Fitting a nanobody to a FeoA-like domain

How does a protein grip a surface where greasy side chains, exposed backbone and charged groups lie side by side? Covering the hydrocarbon is favorable, but every polar group that loses its water needs something in return. That is the problem posed by our target, a ferrous iron transporter FeoA-like domain-containing protein from Bacillota, at a site made mostly of strands and bordered by loops and a stretch of helix.

Here is the target sequence: MVQPWNLAALGEGESGYVISVSTHPALKHRLEDLGLIPGTRVTCMARSPAGDPCAYLIRGALIALRQADAREIALRPAQEWRG

And here is the starting binder, a nanobody: QVQLVESGGALVQPGGSLRLSCAASGFTFSNYLMRWYRQAPGKEREWVAAILSGGRGITYEDSVKGRFTISRDDARNTVYLQMNSLKPEDTAVYYCAATNEEELFKDFGGPPRAHWGQGTQVTVSS

Residues are numbered sequentially along each chain, rather than by an antibody convention. Structures and outcomes alike are computed: a model's assessment of the predicted interface settles each comparison, with no assay involved.

At the outset, the nanobody's first binding loop, CDR1, lies over the target's Gly60 and Leu62. CDR2 meets the target around Met45, while CDR3 stretches from the target's Ala55 to its helix at Arg30. Every change is in the binder, and each design is built from and compared with the best so far, which we call the reference.

We begin with phenylalanine in place of Leu52 in CDR2 and glutamate in place of Phe105 in CDR3. Predicted binding is far weaker. In the reference, Leu52 touches the target's Met45, and Phe105 lies across a target patch formed by Ala46 to Ser48 and Pro53 to Ala55. The new design cannot be placed reliably on the target. Putting a charge where that ring sat is plausibly costly, but we cannot divide the blame.

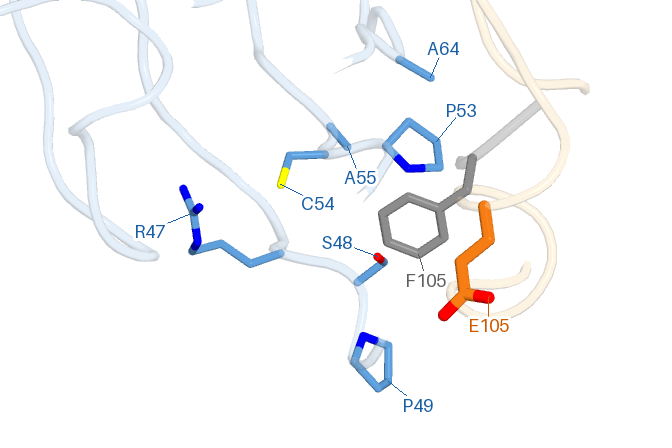
Glutamate in place of Phe105 near the target's Arg47, Pro53 and Ala55, with the old side chain gray, the new one orange and target residues blue. In every panel, a dashed line is a polar contact in that particular model; the text follows the consensus of the predictions, so the two can differ.

Next come leucine in place of Phe108 and arginine in place of Gly110, both in CDR3. Together they are predicted to boost binding. Phe108 lay against the target's Leu27, Arg30, Leu34 and Ile63, whereas Leu108 turns to its Pro53, Ala64 and Arg66. Arg110 rests against the target's Arg30 despite their like charges, where glycine had no steady contact. The binder's Pro111 now covers the target's Leu34 and Ile63, and the binder's Gly109 gains a backbone hydrogen bond with Ala64. The resettled loop may explain the gain, though neither change can claim it alone. This design becomes the reference.

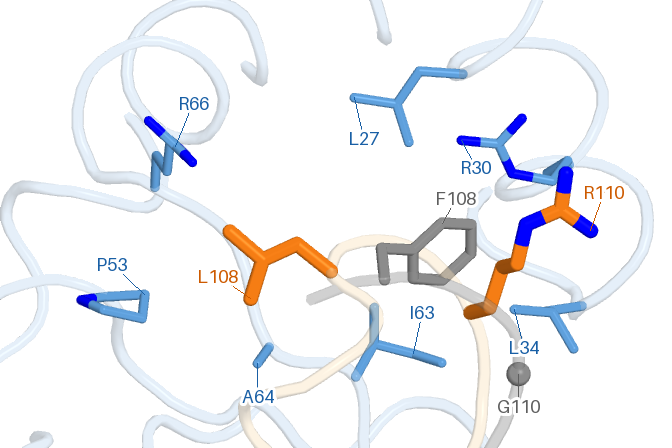
Leucine in place of Phe108 and arginine in place of Gly110, with the target's Arg30, Leu34, Pro53 and Ala64.

With glutamate in place of Pro111, predicted binding is about the same. This CDR3 residue leaves the target's Leu34 and Ile63 for Ala61, and the binder's Gly109 backbone gains a hydrogen bond to the target's Arg30. Losses and gains may balance, and proline stays.

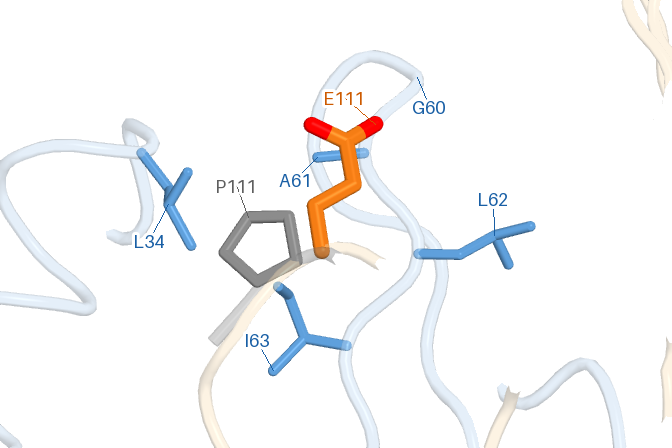
Glutamate in place of Pro111, with the target's Leu34, Ala61 and Ile63.

Alanine in place of Gly57, in CDR2, is predicted to boost binding. Glycine only grazed the target's Met45, and alanine sits against it, so the added methyl group probably fills a small hydrophobic gap. The binder's Thr59 gives up Met45 and hydrogen bonds to the target's Thr43, while the binder's Ala50 and Leu52 reach the target's Leu57 and Ala46, respectively. We carry Ala57 forward.

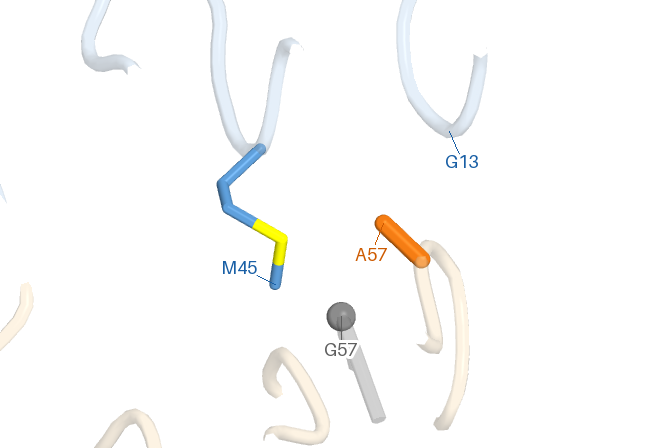
Alanine in place of Gly57, with the target's Gly13 and Met45.

Now take histidine in place of Phe105 together with arginine in place of Pro111. Predicted binding is weaker, so neither is kept. Histidine covers most of phenylalanine's patch and adds hydrogen bonds to the target backbone at Ala46, Ser48 and Ala55. Arginine trades proline's contact with the target's Ile63 for Leu34 and Ala61. Perhaps the new bonds do not repay the cost of stripping water from a polar ring, although either change could be responsible.

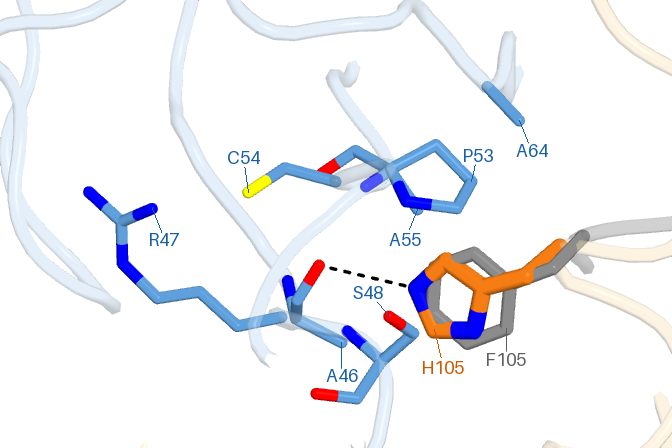
Histidine in place of Phe105, with the target's Ala46, Ser48, Pro53 and Ala55.

Phenylalanine in place of Pro112, in CDR3, is predicted to diminish binding sharply. Proline nestled against the target's Leu62, and its replacement makes a backbone hydrogen bond with that residue instead. Farther away, the binder's Trp47, Ala50 and Ala57 each lose contact with a target residue. Proline's rigid ring may help seat the whole nanobody, and we retain it.

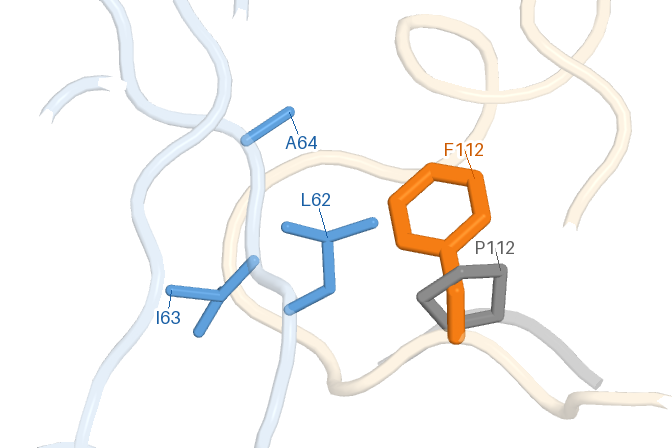
Phenylalanine in place of Pro112, with the target's Leu62, Ile63 and Ala64.

Glutamate in place of Pro111 returns, now on the reference containing Ala57. Predicted binding hardly moves. Contact shifts from the target's Ile63 to Ala61, with nothing else altered, and the reference stands.

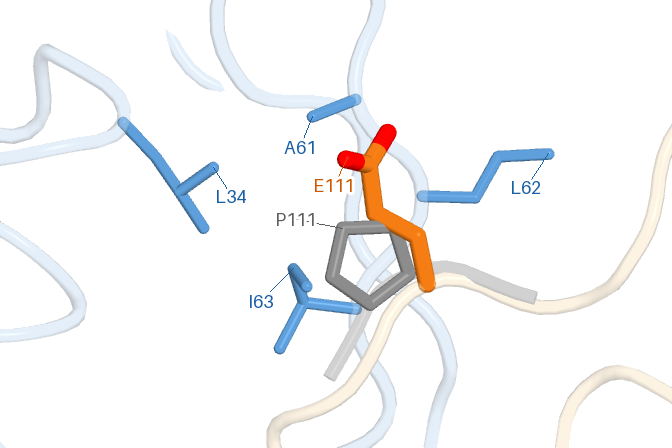
Glutamate in place of Pro111, with the target's Ala61, Leu62 and Ile63.

What about glycine in place of Pro111? Predicted binding is again essentially unchanged. Glycine gives up the target's Ile63 and only brushes Leu62. Proline stays, but unlike its neighbor in the loop, it seems dispensable.

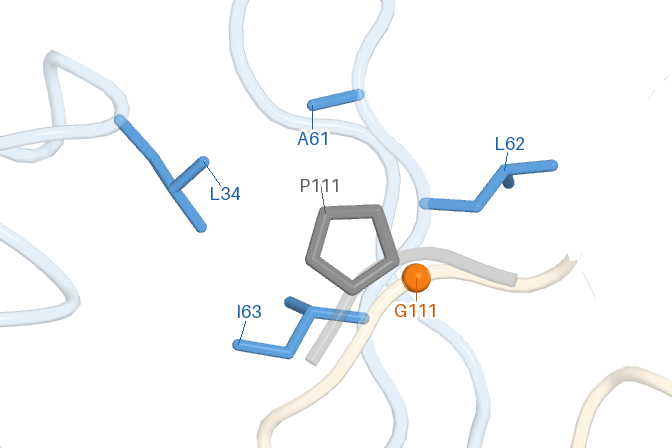
Glycine in place of Pro111, with the target's Leu34, Leu62 and Ile63.

Putting glycine in place of Leu104, also in CDR3, makes predicted binding weaker. Leucine spanned the target's Ala55 and Leu62, while glycine scarcely reaches the surface. The binder's Leu33, Arg35 and Leu52 lose contacts too, suggesting that this side chain supports a larger hydrophobic cluster. We keep leucine.

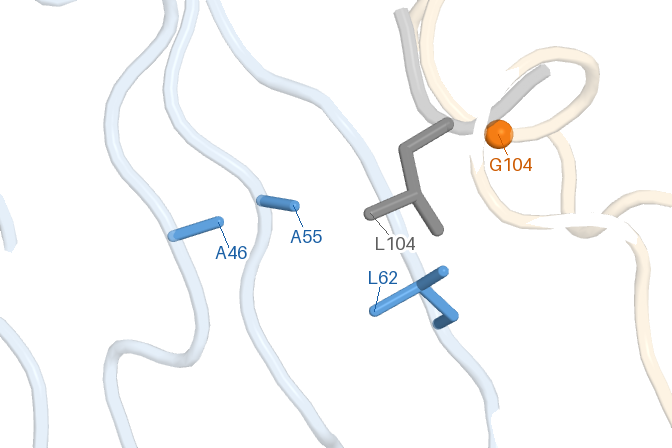
Glycine in place of Leu104, with the target's Ala46, Ala55 and Leu62.

Aspartate in place of Arg110 leaves predicted binding about level. A like-charge pairing with the target's Arg30 becomes a salt bridge, which looks attractive on paper. The contacts do not explain the lack of benefit, though water may screen these charges. Arginine remains.

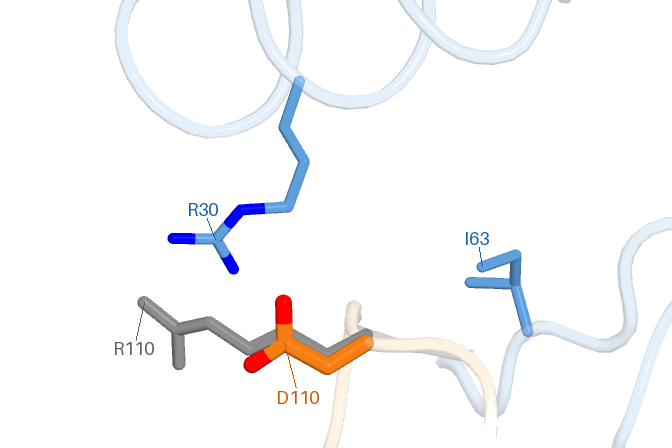
Aspartate in place of Arg110, with the target's Arg30 and Ile63.

We move to CDR1, with glycine in place of Arg35. Here predicted binding is much weaker. Arginine donated a hydrogen bond to the target's Gly60 backbone and lay along Leu62, using both its polar tip and its length. Glycine makes no lasting contact and probably leaves a hollow, so it is set aside.

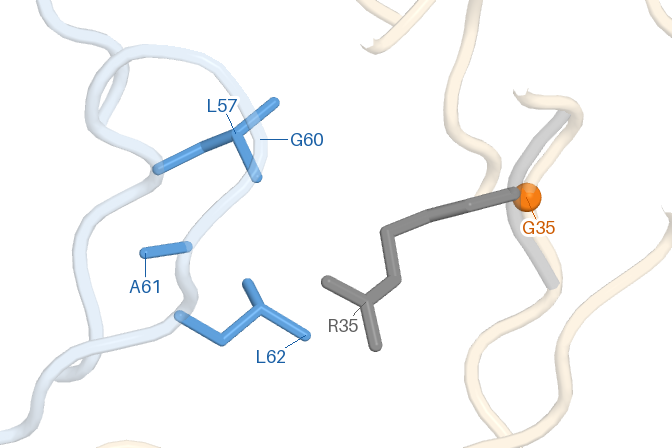
Glycine in place of Arg35, with the target's Leu57, Gly60 and Leu62.

Leucine in place of Arg35 is also predicted to diminish binding greatly. It still touches the target's Leu62, but its side chain cannot hydrogen bond to Gly60. In CDR2, Ala57 loses the target's Met45, and Thr59 loses its bond to the target's Thr43. The penalty may reflect this wider disturbance as much as the local loss. The reference is unchanged.

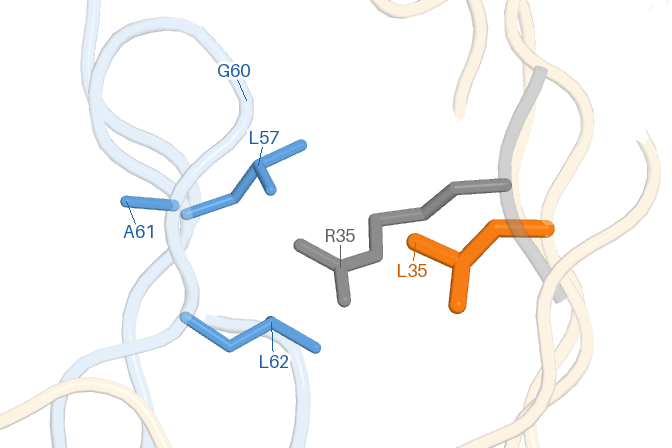
Leucine in place of Arg35, with the target's Gly60 and Leu62.

Another design combines asparagine in place of Arg35 with asparagine in place of Arg110. Its predicted binding is weaker. Asn35 preserves the bond to the target's Gly60 but loses Leu62, as does the binder's Thr99. Asn110 replaces the like-charge pairing with a hydrogen bond to the target's Arg30. Uncovering Leu62 is a plausible cause, but the changes are not tested separately, and neither goes forward.

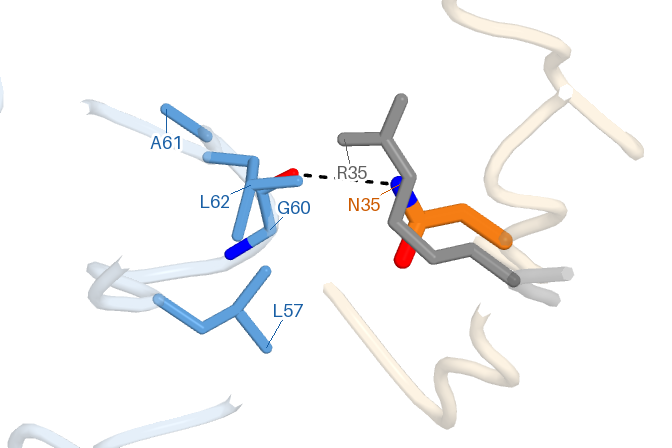
Asparagine in place of Arg35, with the target's Gly60, Ala61 and Leu62.

Methionine in place of Leu104 makes no appreciable difference to predicted binding. It covers the target's Ala55 and Leu62 just as leucine does, so a hydrophobic chain of similar size appears sufficient. Leucine stays in the reference.

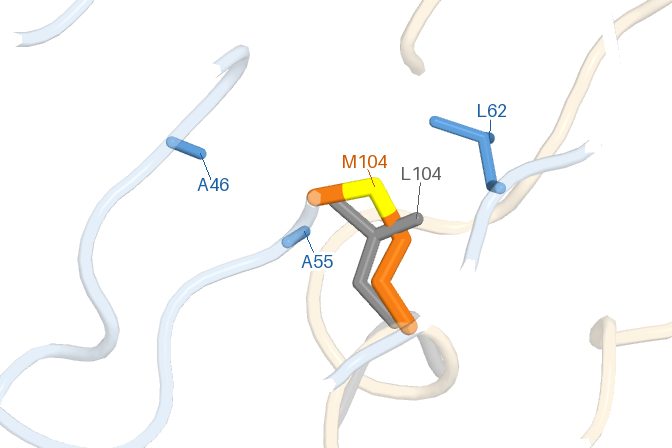
Methionine in place of Leu104, with the target's Ala55 and Leu62.

With tryptophan in place of Leu33, in CDR1, predicted binding is weaker. Leucine bridged the target's Met45 and Leu62. The larger ring keeps Leu62 but leaves Met45 for Ala46 and Ala55. Although CDR3 gains contacts, the binder's Trp47, Ala50 and Leu52 lose some, as though the extra bulk tilts the nanobody. The change is dropped.

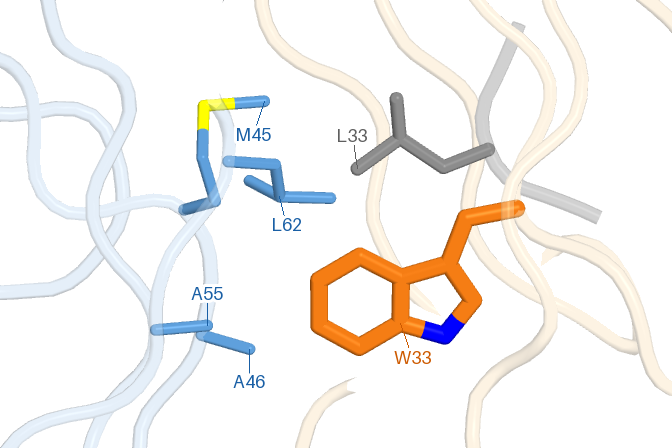
Tryptophan in place of Leu33, with the target's Met45, Ala46, Ala55 and Leu62.

Glutamine in place of Phe105 is predicted to diminish binding severely. Of the broad target patch under the ring, glutamine retains only Pro53, while also reaching Ala64. Because this change comes alone, it is our clearest evidence for phenylalanine here, whose flat, nonpolar face presumably fits better than a flexible amide. Phenylalanine stays.

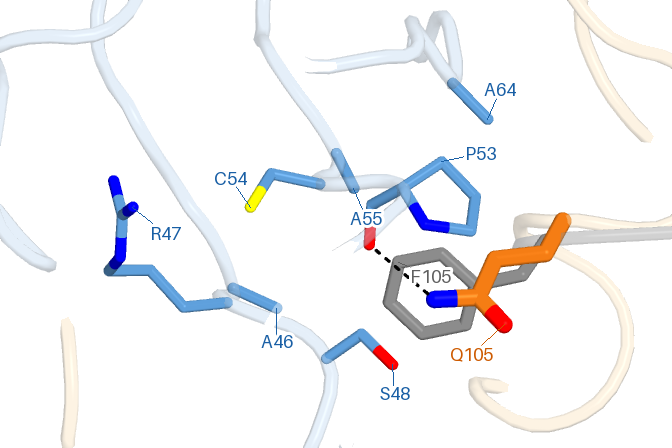
Glutamine in place of Phe105, with the target's Ala46, Pro53, Ala55 and Ala64.

Back in CDR2, consider asparagine in place of Leu52. Predicted binding is stronger. Leucine simply leaned on the target's Met45 and Ala46. Asparagine keeps contact with Met45 and hydrogen bonds both to its backbone and to the target's Glu12. Elsewhere, the binder's Thr59 gains a bond to the target's Arg41, and the binder's Asp62 loses one to the target's Tyr17. The amide probably helps because it finds polar partners while preserving the fit against methionine. This is the new reference.

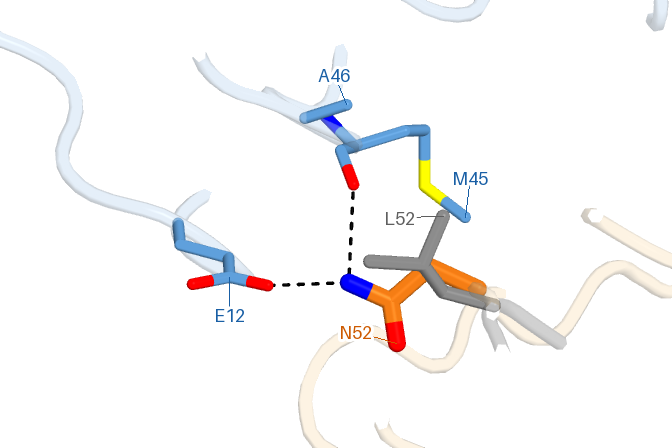
Asparagine in place of Leu52, with the target's Glu12, Met45 and Ala46.

Tyrosine in place of Arg113, in CDR3, leaves predicted binding much as it was. Neither side chain has a steady partner on the target, which probably explains the indifference. We keep arginine.

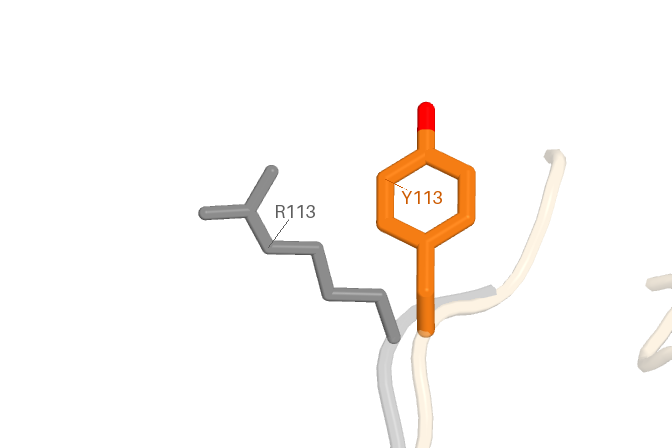
Tyrosine in place of Arg113, with no target residue near enough to be drawn.

With isoleucine in place of Arg35, predicted binding is about the same, and the reference stands. Isoleucine touches the target's Leu62 and loses the bond to Gly60, while the binder's Tyr37 settles against that glycine. Leucine did the same and fared far worse, so these local contacts do not explain the difference. Isoleucine branches differently, and this design also contains Asn52 and keeps its CDR2 contacts, any of which might matter.

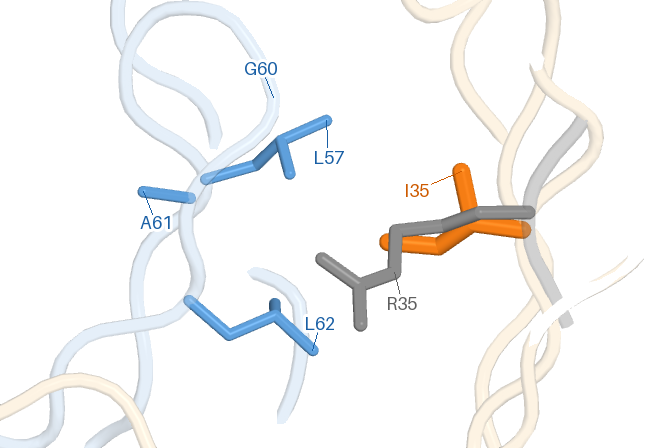
Isoleucine in place of Arg35, with the target's Leu57, Gly60 and Leu62.

The best design overall therefore carries asparagine in place of Leu52, alanine in place of Gly57, leucine in place of Phe108 and arginine in place of Gly110. Its predicted binding is far stronger than that of the starting nanobody, and its interface is modelled with confidence.

Here is its sequence: QVQLVESGGALVQPGGSLRLSCAASGFTFSNYLMRWYRQAPGKEREWVAAINSGGRAITYEDSVKGRFTISRDDARNTVYLQMNSLKPEDTAVYYCAATNEEELFKDLGRPPRAHWGQGTQVTVSS

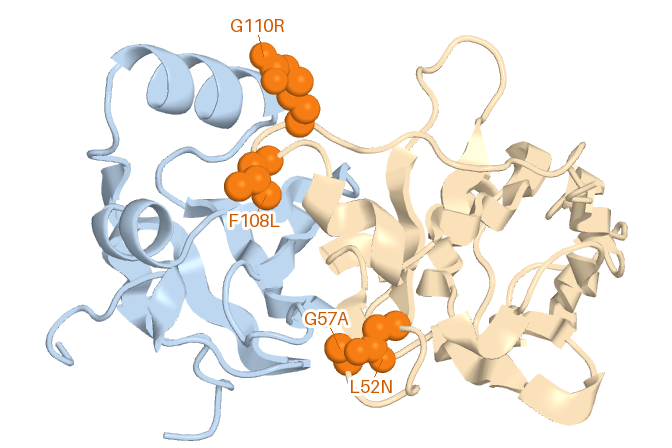
The whole final complex, with the target pale blue, the binder pale orange and the side chains that differ from the start as orange spheres.

So what does this target want? The predictions favor close cover of its Leu62 and Ala55: on the binder, leucine rather than tryptophan at 33, leucine or methionine at 104, and proline at 112, with phenylalanine at 105 spread over the neighboring patch. At binder position 35 they favor arginine, though isoleucine serves in the one setting tried. Around the target's Met45 they favor a small alanine at 57 and an asparagine at 52 that reaches backbone and Glu12. They favor the binder's Leu108 and Arg110 as a pair, yet tolerate a reversed charge at 110 and the single changes tried at 111 and 113.

What they discourage, on the binder, is a polar replacement for Phe105, a bulky ring at 33 or 112, glycine at 35 or 104, and leucine at 35. Here an added hydrogen bond or salt bridge is no promise of stronger predicted binding, and polar groups look most useful where they leave the hydrophobic fit largely intact.